Researcher: The target is a MOSC domain-containing protein from Pseudomonadota, with this sequence: MNAVVKELITYPVKGLSGQQLETVKLEESRGFPLDRAFAFARYDSGMDPANPRPMPKSRFLVLARDAALARLNTRLDTTTKQLFIQDGGENLVFDCATDEGMAEAAHFLSTVVGLEADKTPNFIDGGDLRFTDVCMTSPQYMHAISIINLASVRALSEAIGRDVDPHRFRGNLLIDGWEAFSELEALDREVEVNGVKLRILQRTRRCPATQVNLQTAERDLDVPALIEEHFGHRDMGVYAEVLTGGDIKVGDAVGSL

The starting minibinder is: MRIILTAIGDPDAGPAIPNLNAASRRAVAAAIRENAGKDAVVDVDLVSESGRKLLIRIRFIKS

Modeller: All structures and binding effects here are computed estimates, untested by experiment.

Researcher: Can you tell me whether Val28His/Ala29Phe in the binder damages the interface?

Modeller: Yes, binding likely suffers badly. In the binder's second helix, Val28 grazes the target's Gln82, Phe84 and Val93, and Ala29 just reaches Gln82. The variant has no reliable bound arrangement. The larger side chains may not fit, though neither swap can be blamed alone. The starting design remains our reference.

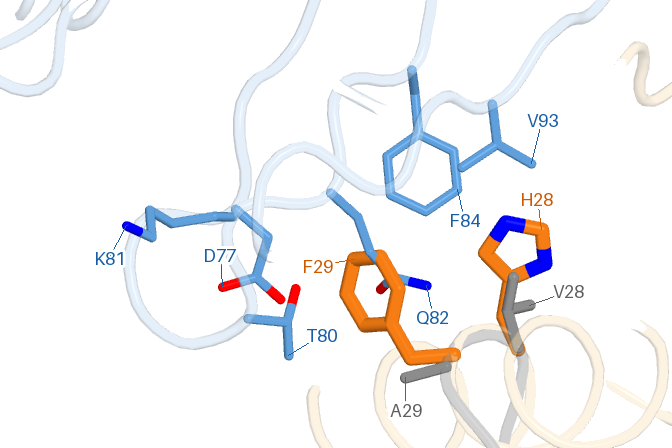
Val28His/Ala29Phe near target Gln82, Phe84 and Val93, with old side chains gray, new ones orange and target residues blue. Here and below, any dashes link polar atoms that lie close in one sampled model; only those that persist from model to model count as bonds in the text.

Researcher: Tell me plainly whether Asn19Lys helps or harms binding.

Modeller: It harms predicted binding, so the reference stays. Asn19, in a binder loop, rests against the target's Arg75, whereas lysine hardly reaches it. Binder Ile4 gains contact with target Glu90, apparently without compensating. A positive side chain may be a poor neighbour for arginine.

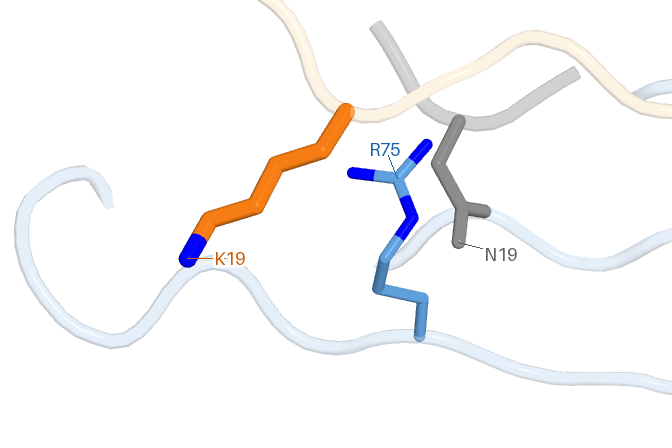
Asn19Lys beside target Arg75.

Researcher: Is Ile32Lys favourable or unfavourable for binding?

Modeller: Strongly unfavourable in the prediction, and it is dropped. Ile32, in the second helix, lies against the target's Val93 and Asp95. Lysine could in principle pair with that aspartate, yet the binder can no longer be placed with confidence. Nonpolar contact with the valine probably matters more.

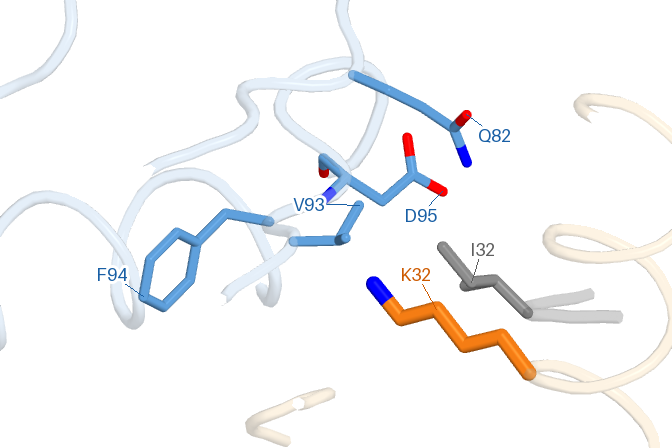
Ile32Lys near target Gln82, Val93 and Asp95.

Researcher: Does Pro15Glu damage the interface?

Modeller: No, it likely benefits binding, and this variant becomes the reference. Pro15, in the first helix, touches target Gly89 and makes a backbone hydrogen bond to target Asn91. Glutamate only brushes target Gln86, but other contacts shift. Binder Gly14 gains backbone hydrogen bonds to Gln86 and Asn91, and binder Pro18 meets target Asn73. Meanwhile the binder's Leu5 loses a hydrogen bond to Asn91, and its Asn19 leaves target Arg75. Removing the rigid proline may let the helix settle differently.

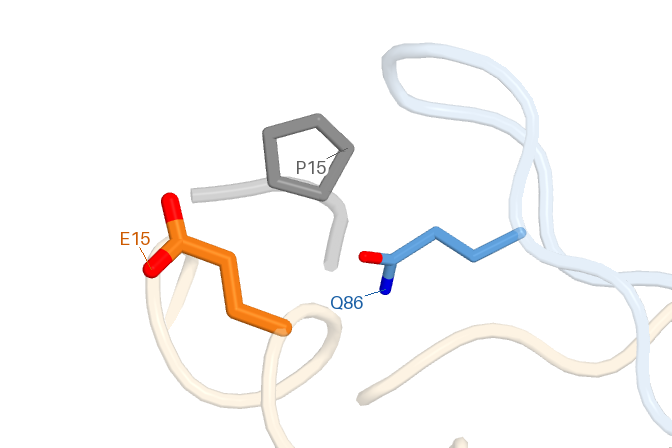
Pro15Glu beside target Gln86.

Researcher: Does Ala30Glu help or harm?

Modeller: Neither, really: predicted binding is about the same, and the reference keeps alanine. Neither residue at this second-helix position has a lasting contact with the target, which probably explains why the charge is tolerated.

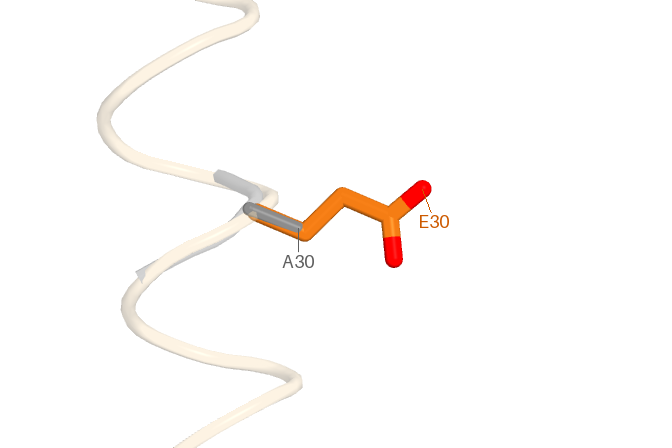
Ala30Glu, with no target residue close enough to show.

Researcher: State whether Ile3Ser is favourable or unfavourable.

Modeller: Very unfavourable for modelled binding, so isoleucine stays. Ile3, in the binder's first strand, pairs backbone to backbone with target Val93 and also presses against it. With serine, no dependable complex emerges. Serine could make the same backbone bond, so the likely loss is isoleucine's nonpolar bulk and preference for strands.

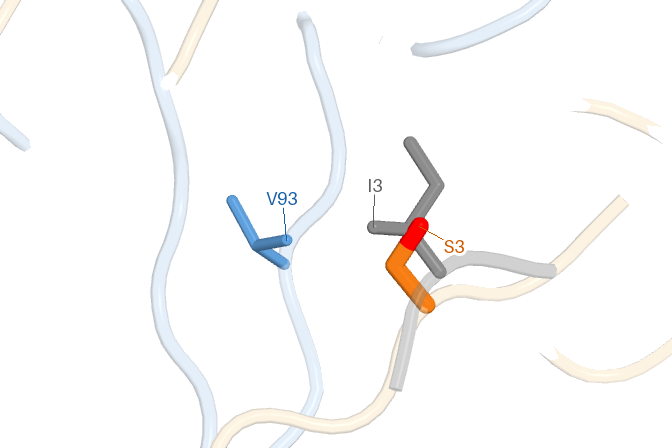
Ile3Ser beside target Val93.

Researcher: Would Arg2Met/Pro18Leu damage the interface?

Modeller: No, binding likely improves, and both swaps enter the reference. In the first strand, methionine lies against target Leu92 as arginine does. In the first helix, Pro18 touches the target's Asn73 and Gln86, while leucine spans its Asn73, Thr74, Arg75 and Phe84. Binder Asn19 gains a hydrogen bond to Arg75, and binder Gly14 loses its bond to target Asn91. Leucine's broader packing is a plausible cause, but this variant does not separate the swaps.

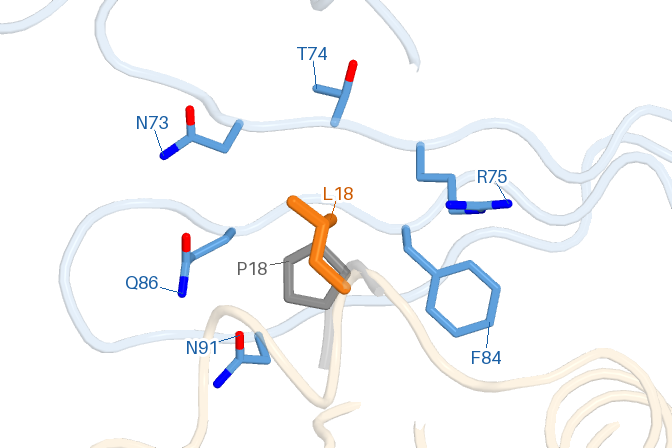
Pro18Leu among target Asn73, Thr74, Arg75 and Phe84.

Researcher: Plainly, does Ile4Arg help or harm?

Modeller: Neither, by the prediction, and it is not kept. Ile4, in the first strand, skims the target's Asn91 and Leu92. Arginine leans on Leu92 and forms a salt bridge with target Glu90. The cost of taking those charges out of water and restraining a flexible side chain may cancel the gain.

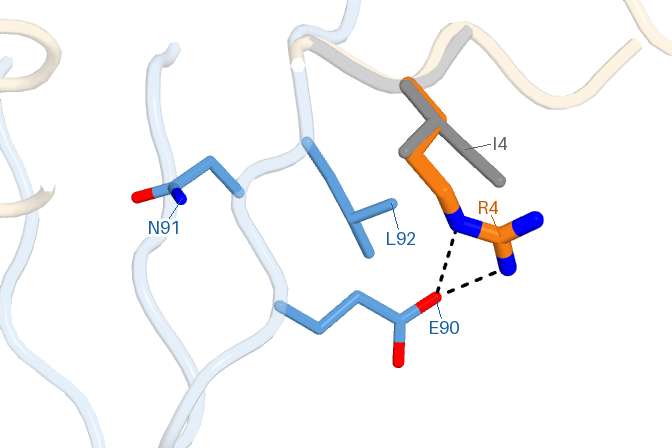
Ile4Arg near target Glu90, Asn91 and Leu92.

Researcher: Would you call Phe60Glu favourable or unfavourable?

Modeller: Neither; it looks neutral in the model, and the reference is unchanged. Position 60, in the binder's third strand, makes no consistent target contact with either side chain. Elsewhere, binder Ala29 gains packing and a backbone hydrogen bond with target Gln82, while binder Ile32 loses touch with target Asp95.

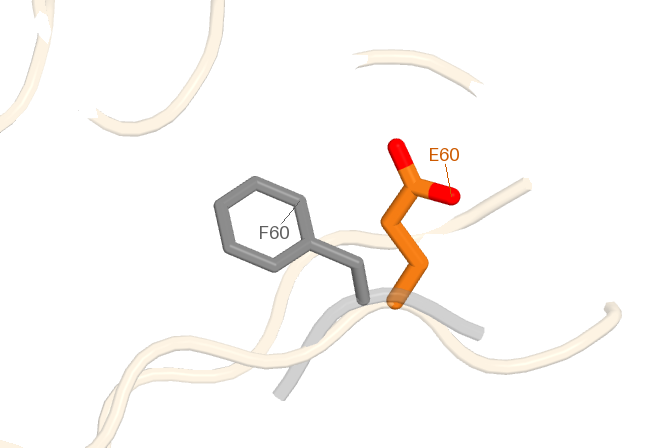
Phe60Glu, with no target residue near enough to draw.

Researcher: Can you tell me whether Met2Arg/Ala30Glu damages the interface?

Modeller: No, binding likely holds, though neither swap is adopted. Arginine keeps the first strand's contact with target Leu92, and binder position 30 still has no steady partner. Since Ala30Glu alone looks neutral, restoring Arg2 seems to cost little. That points to Pro18Leu as the likelier source of the earlier paired gain.

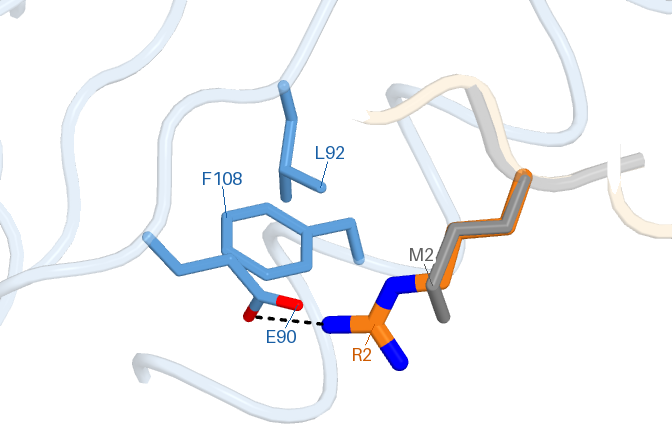
Met2Arg near target Glu90, Leu92 and Phe108.

Researcher: Tell me whether Leu5Gln/Leu18Ile helps or harms.

Modeller: It harms predicted binding greatly, so both leucines stay. Leu5, in the first strand, sits against the target's Phe84 and Val93 and pairs with the backbone of its Asn91. Leu18, in the first helix, covers target Asn73 through Arg75 and Phe84. The variant has no trustworthy placement. Glutamine may be too polar for its patch, and isoleucine, branching nearer the backbone, may fit the helix poorly; either could be responsible.

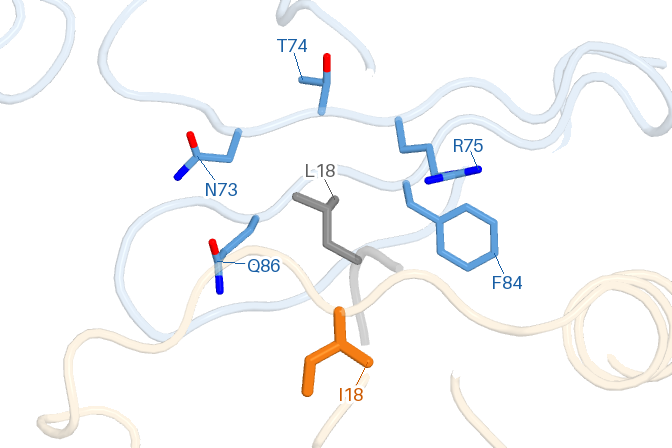
Leu18Ile near target Asn73, Thr74, Arg75 and Phe84.

Researcher: Is Asn19Lys/Val44Arg favourable or unfavourable?

Modeller: Favourable, as predicted, and the pair joins the reference. In the loop, Asn19's hydrogen bond to target Arg75 gives way to a glancing contact from lysine. Position 44, in the binder's second strand, has no stable target contact before or after. Binder Gly14 regains its backbone bond to target Asn91, but the contacts do not really explain the result. Asn19Lys alone fares worse on the starting design, so the difference may lie in Arg44 or in the intervening swaps.

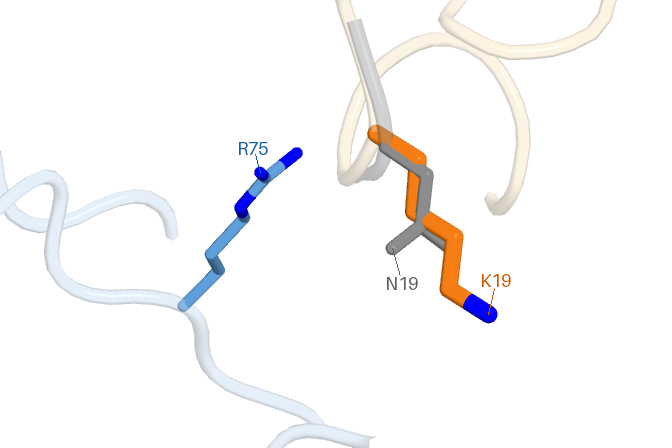
Asn19Lys next to target Arg75.

Researcher: Does Lys19Leu/Leu20Phe damage the interface?

Modeller: Yes, binding likely suffers severely, and the reference stands. Leucine at binder position 19 scarcely meets target Arg75, just like lysine. Its loop neighbour Leu20 makes a backbone hydrogen bond to Arg75, which phenylalanine trades for contact with target Phe84. Binder Gly14 also switches its bond from target Asn91 to Gln86. The ring may pull the loop out of position, though the two swaps remain entangled.

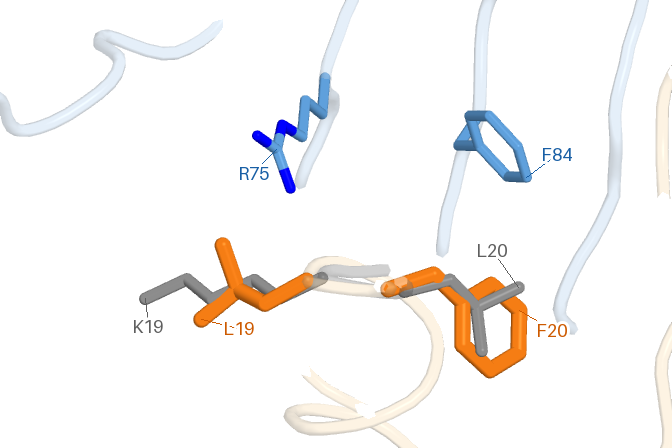
Lys19Leu/Leu20Phe near target Arg75 and Phe84.

Researcher: Does Leu18Ile/Arg25Val help or harm?

Modeller: It is expected to harm binding heavily, and is discarded. Arg25, in the second helix, lies against the target's Asp77 and Phe84 and forms a salt bridge with the aspartate, despite the like charge of target Arg75 nearby. Valine cannot make that bridge, and isoleucine may disturb binder Leu18's fit across target Asn73 through Arg75 and Phe84. The variant gives no convincing complex, and the blame cannot be divided.

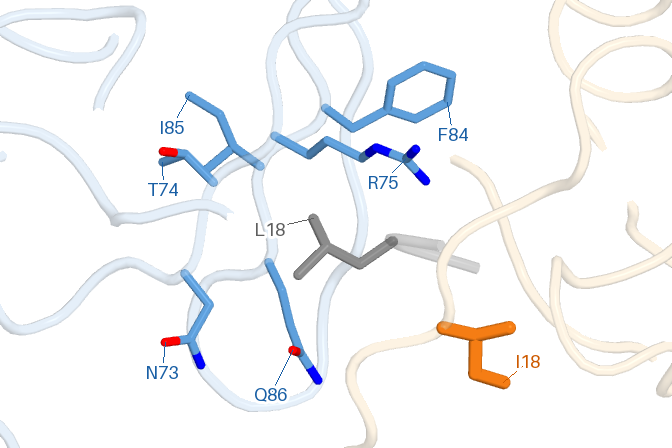
Leu18Ile among target Asn73, Arg75, Phe84 and Gln86.

Researcher: State whether Leu5Lys/Ile32Met is favourable or unfavourable.

Modeller: Highly unfavourable in the model, so neither is kept. The binder's Leu5 and Ile32 both touch target Val93, from strand and helix respectively, and after the swaps the binder's position is uncertain. Putting a charge against target Phe84 and Val93 is a plausible problem, although flexible methionine may contribute too.

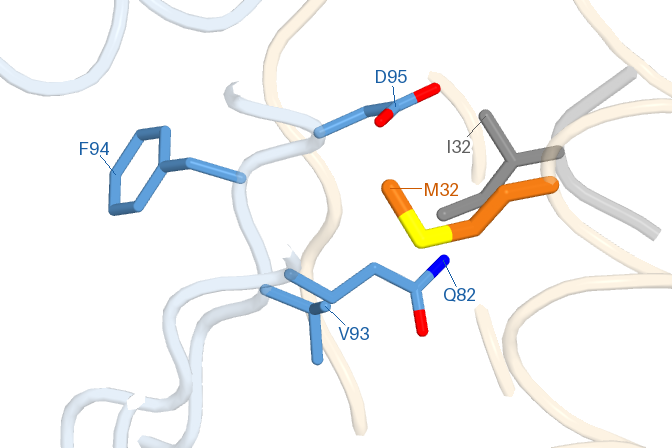
Ile32Met near target Gln82, Val93 and Asp95.

Researcher: Would Leu5Gly damage the interface?

Modeller: Yes, binding likely falls sharply, and leucine remains. Glycine removes the side chain that meets target Phe84 and Val93, and its flexibility may loosen the strand's pairing with target Asn91. No clear binding mode is left. This single swap shows that changing Leu5 can be enough to undo the modelled interface.

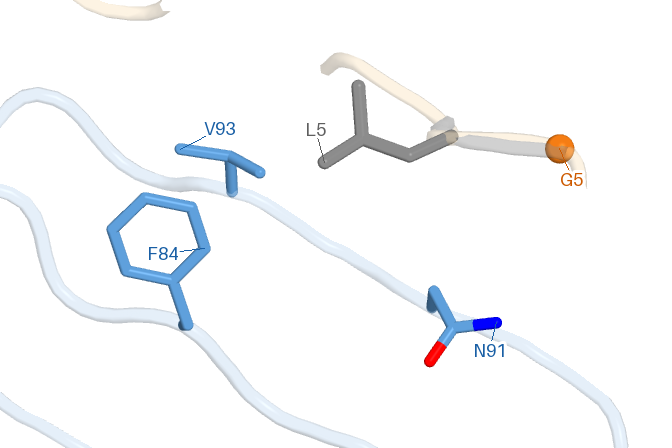
Leu5Gly near target Phe84, Asn91 and Val93.

Researcher: Tell me plainly whether Glu15Asp/Leu18Lys helps or harms.

Modeller: It harms computed binding by a wide margin, and is not carried forward. Both positions are in the first helix. Aspartate brushes target Gln86, as glutamate does, and also target Asn73. Lysine keeps leucine's contacts with the target's Asn73, Arg75 and Phe84, loses Thr74, and adds a hydrogen bond to Gln86 and a backbone one to Arg75. However, binder Gly14 loses its bond to target Asn91, and the binder's Arg25 and Ile32 come away from target Phe84 and Val93 respectively. The new polar bonds apparently cannot repay those losses, whichever swap causes them.

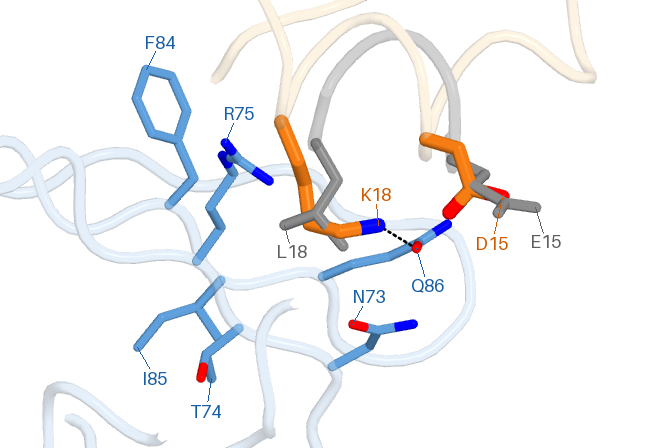
Glu15Asp/Leu18Lys near target Asn73, Arg75, Phe84 and Gln86.

Researcher: Which design comes out best overall?

Modeller: The one carrying Arg2Met/Pro15Glu/Pro18Leu/Asn19Lys/Val44Arg. It is predicted to bind far better than the start, with a confidently modelled interface. Its sequence is: MMIILTAIGDPDAGEAILKLNAASRRAVAAAIRENAGKDAVVDRDLVSESGRKLLIRIRFIKS

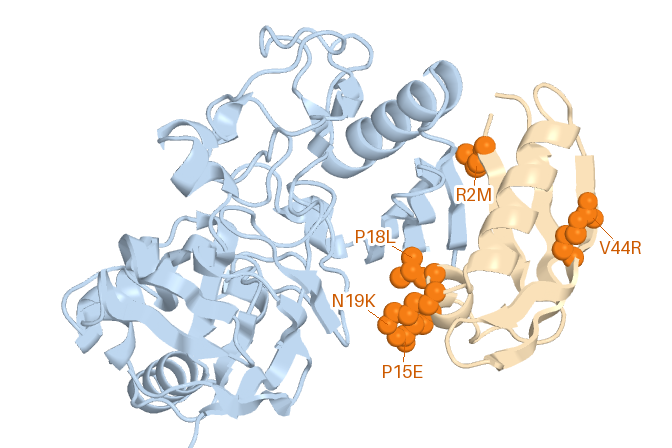
The whole final complex, with the target pale blue, the binder pale orange and side chains that differ from the start as orange spheres.

Researcher: What does this target want from a binder?

Modeller: The predictions favour a binder strand that pairs with the backbone of the target's Asn91 and Val93, with nonpolar side chains covering its Phe84 and Val93. The binder's Ile3, Leu5 and Ile32 have the clearest support, since a single swap at each is very costly.

They also favour glutamate over proline at binder position 15 and, probably, leucine at 18 to span the target's Asn73 through Arg75 and Phe84. Binder Leu20, with its backbone bond to target Arg75, and binder Arg25, with its salt bridge to target Asp77, look worth keeping, though that evidence comes from paired swaps. Lys19 is favoured only alongside Arg44 in the later binder.

Binder positions 2, 4, 30 and 60 tolerate the charged residues tried, without predicted gain. The things to avoid are small, polar or charged replacements at the nonpolar anchors and added bulk at 28 and 29 together. An extra salt bridge or hydrogen bond need not improve predicted binding, especially when existing packing is lost along the way.